# Side-chain swaps in a minibinder against UPF0335 protein EOE18_09500

The target is UPF0335 protein EOE18_09500.

Target sequence: MAEMAADERLRLLIERIERLEEEKKGISDDIKDVYNEAKATGYDPKAMKAVVRIRKMKPDDRKEMEAILEVYKNALGID

Starting minibinder: SSAGGGSSAARRRRKRRILAELAAKIRYYERRQDEIDDSDDYNEEAADEAFAKSMKAVRLFVRVYLSP

Predicted structure:
């Protein structure tokens, strides 16, 4: 009985992870649908994804990235 | 350091080579992002990873570019 209880606990944890992975996939599909709608409307999903990533960053990290990109663009002659 | 072994011309050539390799790596990961965007499937983790690798390469490029 105690032996089966330990095996049961492991199985339940695995099942919880599997359910959460299914939910994560569903949310990812929903996000895909939003980008597809935006593309059909005339927006650029590549630019939108970049904006989302930048907005997740801490303010200091965002400022550092902007400064680094400025040096990189100047080094390559890109505006 | 220089006991006359490493010339400034050799250092400049090495720097240019490193910068070119990093620029190529940046372009590679930008193409990876474009490929993910052009697919019918959204793969957020792959797109985020390609972005992170591109930015890591940009940071290193800038560090080498500004180095003496």
């Amino acid at each position: 009985m105690a032996e089966m209880a330990a095996d049961e606990r492991l199985r339940l944890l695995i099942e919880r992870i599997e359910r959460l992975e299914e939910e994560k996939k569903g949310i990812s599909d929903d996000i895909k649908d939003v980008y597809n709608e935006a593309k059909a409307t005339g927006y650029d999903p590549k630019a939108m994804k970049a904006v989302v990533r930048i907005r997740k960053m801490k303010p200091d990290d965002r400022k550092e990235m902007e400064a680094i990109l400025e040096v990189y663009k100047n080094a390559l002659g890109i505006d | 350091s220089s006991a006359g072994g490493g010339s400034s011309a050799a250092r400049r050539r090495r720097k240019r080579r490193i910068l070119a390799e990093l620029a190529a790596k940046i372009r590679y990961y930008e193409r990876r992002q474009d490929e993910i965007d052009d697919s019918d499937d959204y793969n957020e983790e792959a797109a985020d990873e390609a972005f992170a690798k591109s930015m890591k390469a940009v940071r290193l490029f800038v560090r080498v570019y500004l180095s003496p």

Binding has not been measured, and every structure and effect described here is a computational prediction.

## Step 1. R59Y/F61W

Both swaps lie in the binder's second helix, where Arg59 rests against target Ile68 and Phe61 against target Tyr72 and Ala75. The pair is predicted to destabilize the complex, so the starting design remains the parent sequence. The variant cannot be placed reliably, and crowding by the larger rings is only one possible cause.

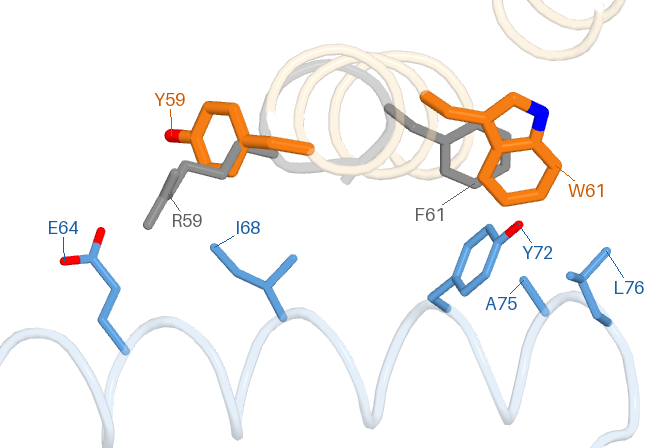
F61W and R59Y near target Glu64, Ile68, Tyr72 and Ala75, with old side chains gray, new ones orange and target residues blue. In every panel, a dashed line is a polar contact in that particular model; a bond that most other predictions lack is treated as absent in the text.

## Step 2. Y42K/F61H/L66F

Tyr42, in the loop between the binder's helices, touches target Ile31, Lys32, Tyr35 and Lys49. It changes along with binder Phe61 and Leu66, the latter lying against target Val71. Marked destabilization is predicted, and the swaps are dropped. No dependable binding geometry emerges, although a lysine among target lysines could plausibly be repelled.

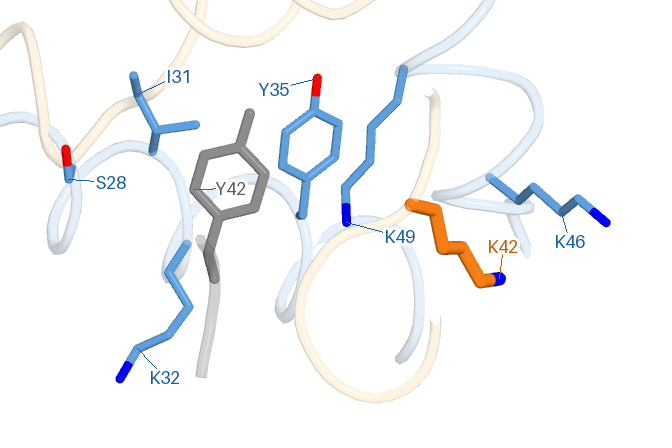
Y42K, overlaid on the parent's pose, near target Ile31, Lys32, Tyr35 and Lys49.

## Step 3. D40F/D48L/F61L

Binder Asp40 grazes target Lys32 from the loop, Asp48 in helix 2 forms a salt bridge with target Arg53, and Phe61 covers target Tyr72 and Ala75. Replacing them is predicted to destabilize the complex, and the parent sequence stands. The new contacts are uncertain, but removing two acids may weaken attraction to this basic surface.

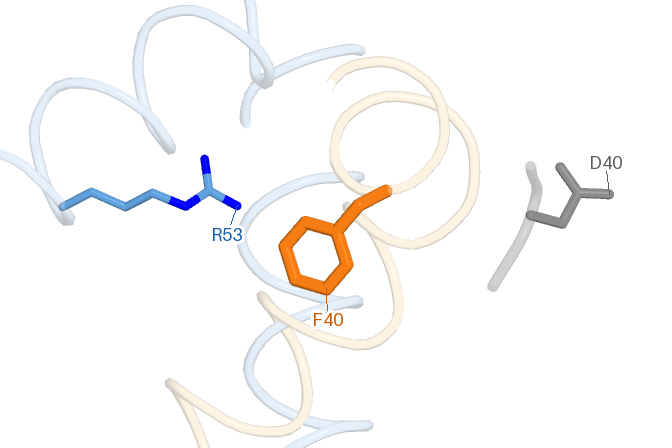
D40F, superimposed on the parent's pose, with target Arg53.

## Step 4. Y42T/E44V/F61L

This step shrinks the binder's Tyr42 and Phe61, which meet target Tyr35 and Tyr72 respectively, and replaces Glu44, the helix 2 partner of target Lys56. The complex is predicted to be destabilized, and nothing is kept. With no trustworthy placement, lost aromatic packing and a lost salt bridge remain conjectures.

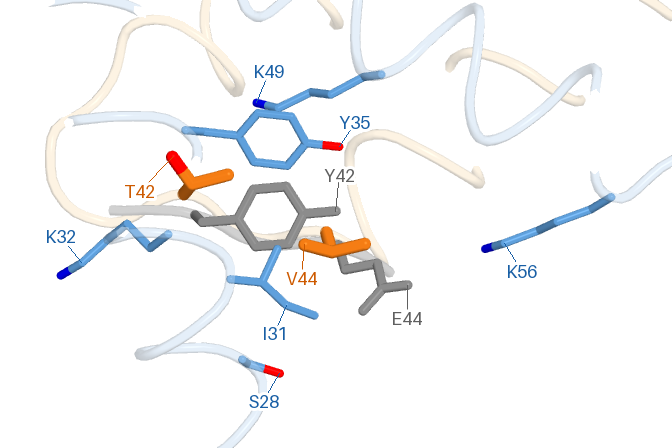
Y42T and E44V, overlaid on the parent's pose, near target Ile31, Tyr35, Lys49 and Lys56.

## Step 5. D38S/A47G

Asp38 in the binder's first helix has no persistent partner, while Ala47 in the second only brushes target Arg53. These swaps are predicted to stabilize the complex, and both enter the parent sequence.

Binder Gly47 makes a backbone hydrogen bond to target Arg53, and Ser38 lightly touches target Lys46. Binder Phe51 gains contact with target Met57, although Asp37 loses its salt bridge to target Lys49. Removing the alanine methyl may let the arginine approach the backbone, but neither swap is tested alone.

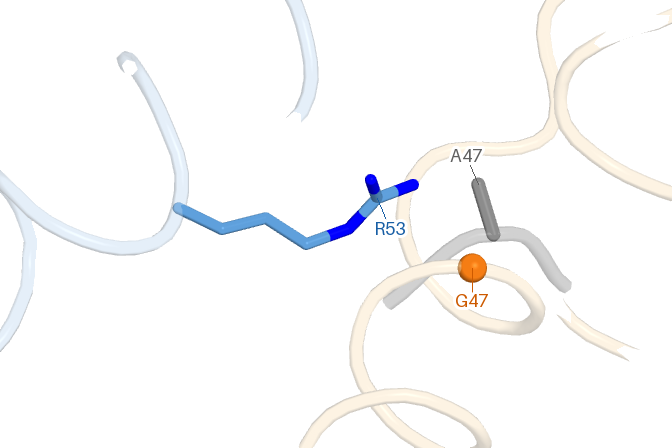
A47G beside target Arg53.

## Step 6. D34S/D41P/F51L

Binder Asp34 in helix 1 pairs with target Lys46, Asp41 in the loop skims target Lys32, and Phe51 in helix 2 leans on target Arg53 and Met57. The combination is predicted to destabilize the complex strongly and is discarded. Its arrangement is unresolved; proline might distort the loop, or leucine might cover less surface than the ring.

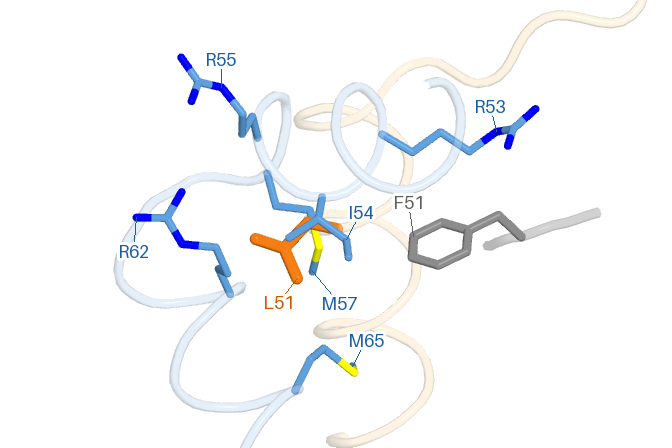
F51L, superimposed on the parent's pose, near target Arg53, Met57 and Met65.

## Step 7. A46E/V58Y

In the binder's second helix, Ala46 makes no lasting contact and Val58 touches target Tyr72. Predicted stability is essentially unchanged, so the parent sequence is retained. Binder Glu46 stays free, while Tyr58 reaches target Ile68, Leu69 and Tyr72. Losses nearby may offset this gain, since binder Met55 leaves target Leu69 and binder Val62 leaves target Tyr72.

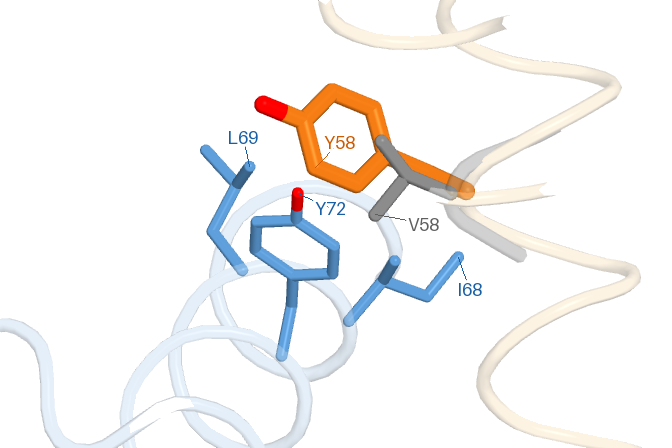
V58Y with target Ile68, Leu69 and Tyr72.

## Step 8. E44Q/F61M

Binder Glu44 bridges to target Lys56, and Phe61 sits against target Tyr72 and Ala75. Swapping both is predicted to destabilize the complex severely, and neither swap is kept. No credible pose is available to explain this, though a flexible methionine may substitute poorly for a flat ring.

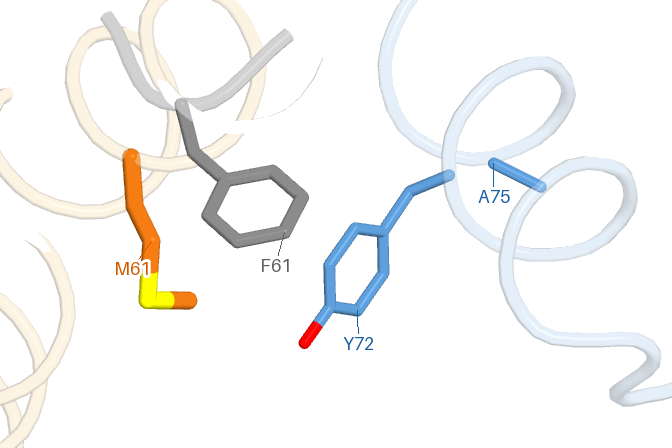
F61M beside target Tyr72 and Ala75.

## Step 9. K25I/I26V/D34S

Along the binder's first helix, Lys25 has no regular partner, Ile26 touches target Tyr72, and Asp34 forms a salt bridge with target Lys46. The prediction is a stabilized complex, and all three swaps carry forward.

Binder Ile25 remains out of contact, Val26 still meets target Tyr72, and Ser34 hydrogen-bonds to target Lys46. These contacts do not identify the source of the gain. They do suggest that position 34 needs no charge, and that the loss in step 6 owes more to D41P or F51L.

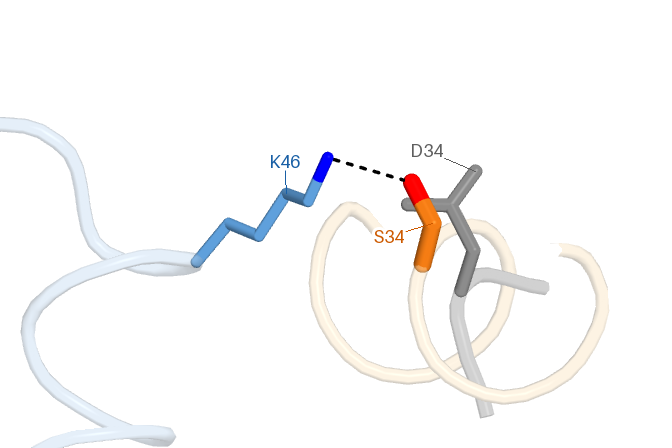
D34S beside target Lys46.

## Step 10. V26M/D48E/Y65L

In this parent sequence, Val26 contacts target Tyr72, Asp48 bridges target Arg53 and Lys56, and Tyr65, late in helix 2, covers target Val71 and Ala75. A large destabilization is predicted, and the swaps are set aside. Although the variant has no reliable pose, the longer side chains at binder positions 26 and 48 may fit badly.

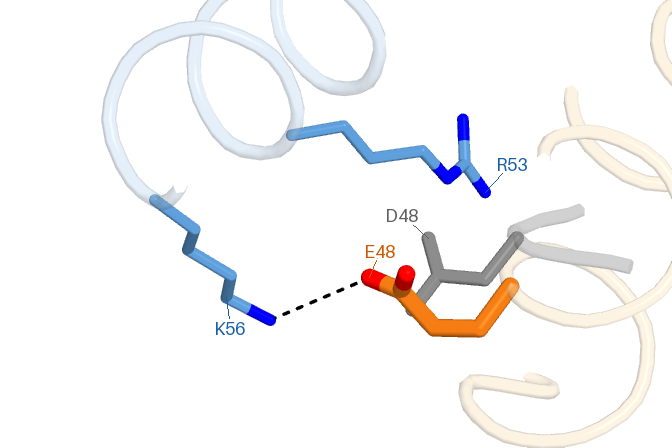
D48E with target Arg53 and Lys56.

## Step 11. V26L/E44D

Binder Val26, against target Tyr72, gains a carbon, while Glu44, paired with target Lys56, loses one. Together they are predicted to destabilize the complex sharply, leaving the parent sequence in place. The new contacts cannot be established. Because charge and hydrophobic character are preserved, shape or reach probably matters at one or both sites.

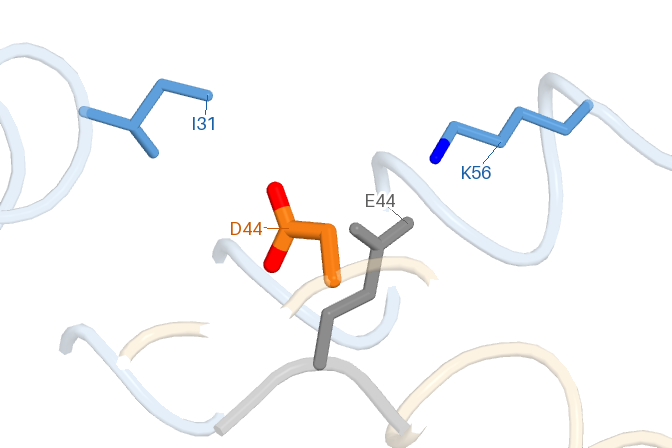
E44D with target Ile31 and Lys56.

## Step 12. E44W/R59Y

Binder Glu44 pairs with target Lys56, and Arg59 pairs with target Glu64 while lying along Ile68. The swaps are predicted to leave stability about the same and are not adopted.

Binder Trp44 grazes target Ser28, and Tyr59 keeps the contact with target Ile68. Binder Tyr42 trades target Ser28 for Lys49, and Phe51 loses target Met57. Both salt bridges thus appear dispensable here, so lost charge at position 44 is an unconvincing explanation for steps 4 and 8.

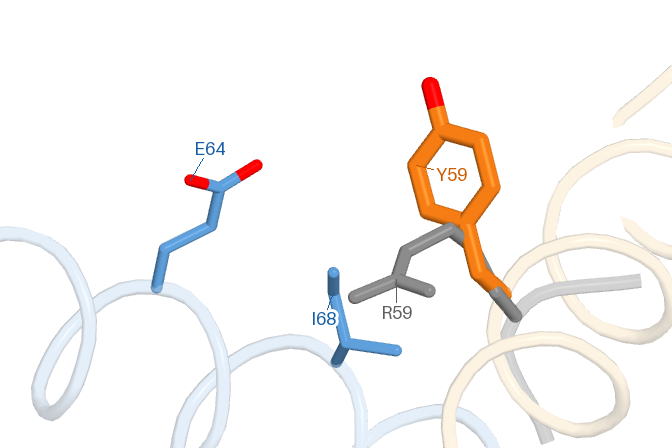
R59Y with target Glu64 and Ile68.

## Step 13. S2E/S54L/V58Y

Neither Ser2, near the binder's amino terminus, nor Ser54, in helix 2, consistently touches the target, whereas Val58 now meets target Leu69 and Tyr72. The set is predicted to stabilize the complex and joins the parent sequence.

Binder Tyr58 keeps the same partners, and Glu2 and Leu54 acquire none. Binder Met55 and Phe61 lose target Leu69 and Leu76, respectively. The contacts leave the gain unexplained, though leucine may support the helix better than serine.

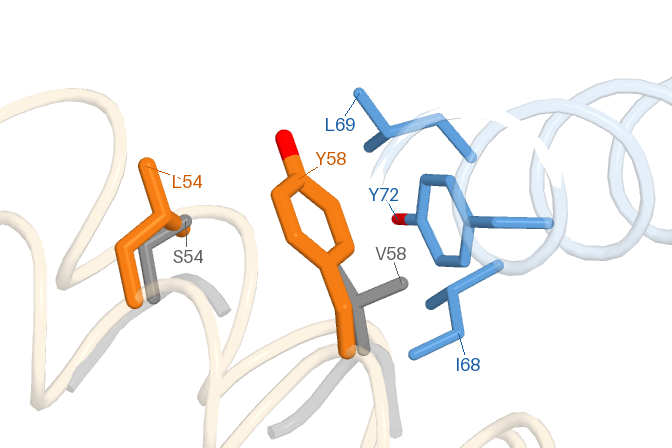
V58Y and S54L near target Ile68, Leu69 and Tyr72.

## Step 14. S34I/D37R/R59I

Binder Ser34 hydrogen-bonds to target Lys46, and Arg59 engages target Glu64 and Ile68. Asp37, in the binder's first helix, now touches target Lys46 and Lys49 and forms a salt bridge with Arg53. These swaps are predicted to destabilize the complex greatly and are rejected. The variant's position is uncertain, but an arginine among three basic target residues is likely to be repelled.

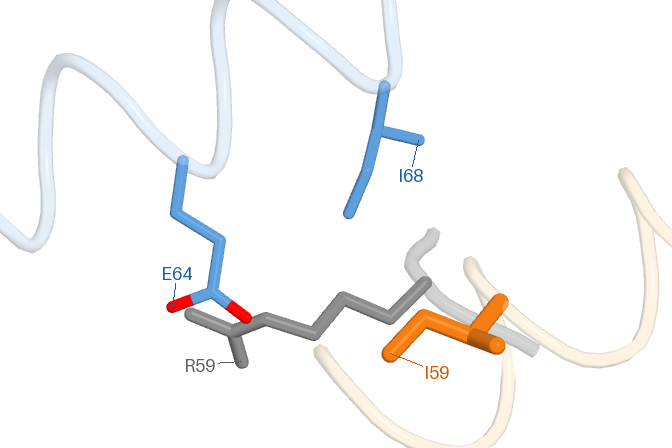
R59I with target Glu64 and Ile68.

## Step 15. S34P/F61L

The binder residues replaced are Ser34, bonded to target Lys46, and Phe61, spanning target Tyr72 and Ala75. Strong destabilization is predicted, so the parent sequence stays.

Binder Pro34 has no stable contact, and Leu61 retains only target Tyr72. Binder Asp40 and Asp41 lose their salt bridges to target Lys39 and Lys32, although Tyr42 gains target Lys49 and Arg53. Proline may disturb the helix and adjoining loop, while leucine appears too small to reach both of the ring's partners.

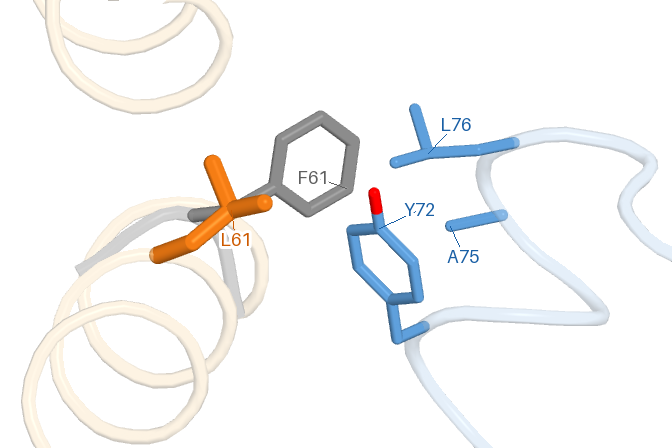
F61L near target Tyr72, Ala75 and Leu76.

## Step 16. A24P/A46E

Binder Ala24 in helix 1 and Ala46 in helix 2 both lack sustained target contacts. Their replacement is predicted to stabilize the complex, and the variant becomes the parent sequence.

Neither new residue engages the target, but the loop contacts shift. Binder Asp40 gains a backbone hydrogen bond to target Asn36, and Tyr42 exchanges target Ile31 and Lys32 for Lys49 and a hydrogen bond to Arg53. Binder Glu44 loses its bridge to target Lys56. The benefit is presumably indirect and cannot be assigned to either swap.

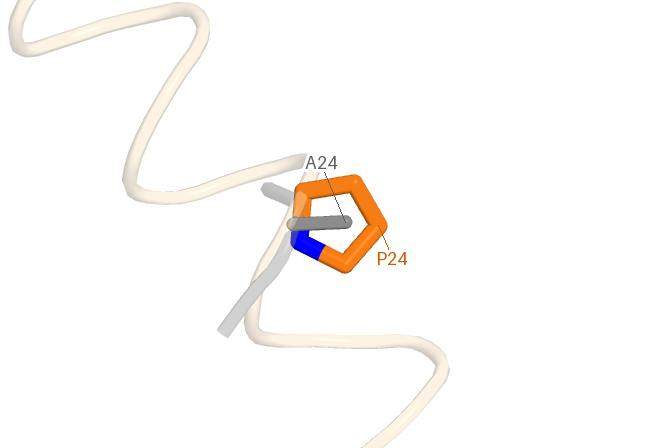
A24P, with no target residue near enough to be drawn.

## Step 17. D37E/D40L/Y65V

Binder Asp37 contacts target Lys46, Lys49 and Arg53, Asp40 bonds to target Asn36 and Lys39, and Tyr65 covers target Val71 and Ala75. The swaps are predicted to destabilize the complex and are not retained.

Binder Glu37 keeps its bonds to target Lys49 and Arg53 but loses the close packing, Leu40 merely brushes target Lys32, and Val65 keeps both partners. Binder Glu44 also leaves target Ser28. Weaker anchoring around the loop is a likely cause.

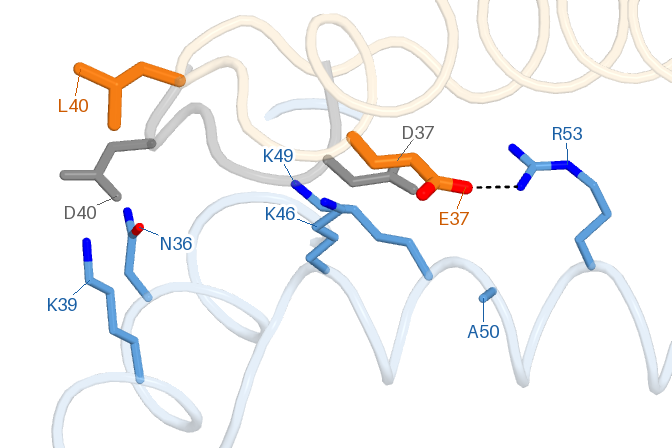
D37E and D40L near target Asn36, Lys39, Lys46, Lys49 and Arg53.

## Step 18. D37M/D40S/F61Y

Binder Asp37 and Asp40 form salt bridges with target Arg53 and Lys39, respectively, and Phe61 rests on target Tyr72 and Ala75. The predicted destabilization is large, and the parent sequence is kept.

Both bridges disappear, although binder Met37 lies against target Lys46, Lys49 and Ala50. Binder Ser40 only skims target Lys32, Tyr61 loses target Ala75, and Glu44 moves from target Ser28 and Ile31 back to Lys56. The added packing apparently cannot repay these combined losses.

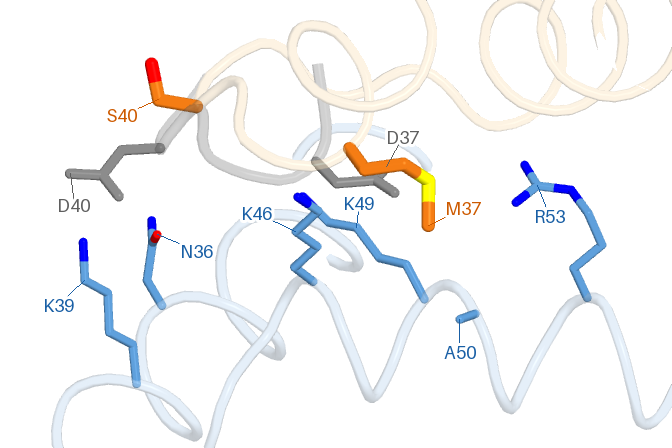
D37M and D40S near target Asn36, Lys39, Lys46, Lys49, Ala50 and Arg53.

## The resulting design and what the predictions favor

The best design is the one from step 16: SEAGGGSSAARRRRKRRILAELAPIVRYYERRQSEIDSSDDYNEEEGDEAFAKLMKAYRLFVRVYLSP

It carries S2E/A24P/K25I/I26V/D34S/D38S/A46E/A47G/S54L/V58Y. Together these swaps are predicted to stabilize the complex greatly relative to the start, and the interface is modelled with confidence.

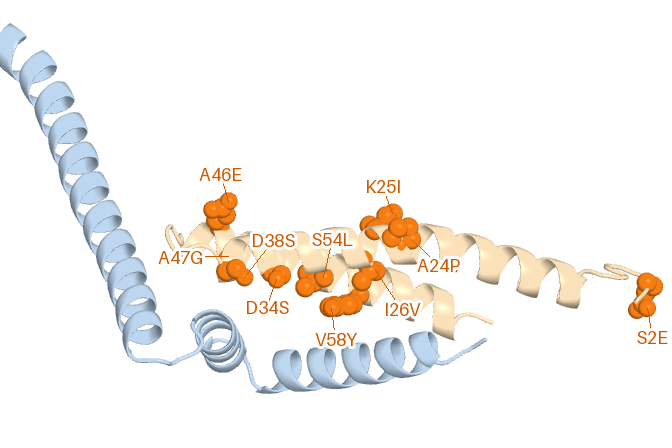
The whole final complex, with the target pale blue, the binder pale orange and side chains that differ from the start as orange spheres.

The predictions favor a binder that serves two surfaces. On the largely hydrophobic one, binder Phe51 and Met55 cover target Met65, while Val26, Tyr58, Arg59, Phe61, Val62, Tyr65 and Leu66 enclose target Ile68, Leu69, Val71, Tyr72 and Ala75. Phenylalanine is preferred at binder position 61: every variant replacing it fares worse, though always with other swaps present. Position 26 appears to suit a β-branched residue over leucine or methionine, whereas position 58 accepts valine or tyrosine.

On the basic surface, the predictions favor short acids and hydrogen-bonding groups. Binder Asp37, Asp40, Asp41 and Asp48 pair with target Arg53, Lys39, Lys32 and Lys56, respectively. Binder Ser34 bonds to target Lys46, and Tyr42 combines ring packing against target Tyr35 and Lys49 with a hydrogen bond to Arg53. As far as grouped swaps can show, a design should avoid replacing these aspartates, removing the rings at binder positions 42, 51 and 61, or putting isoleucine or proline at position 34.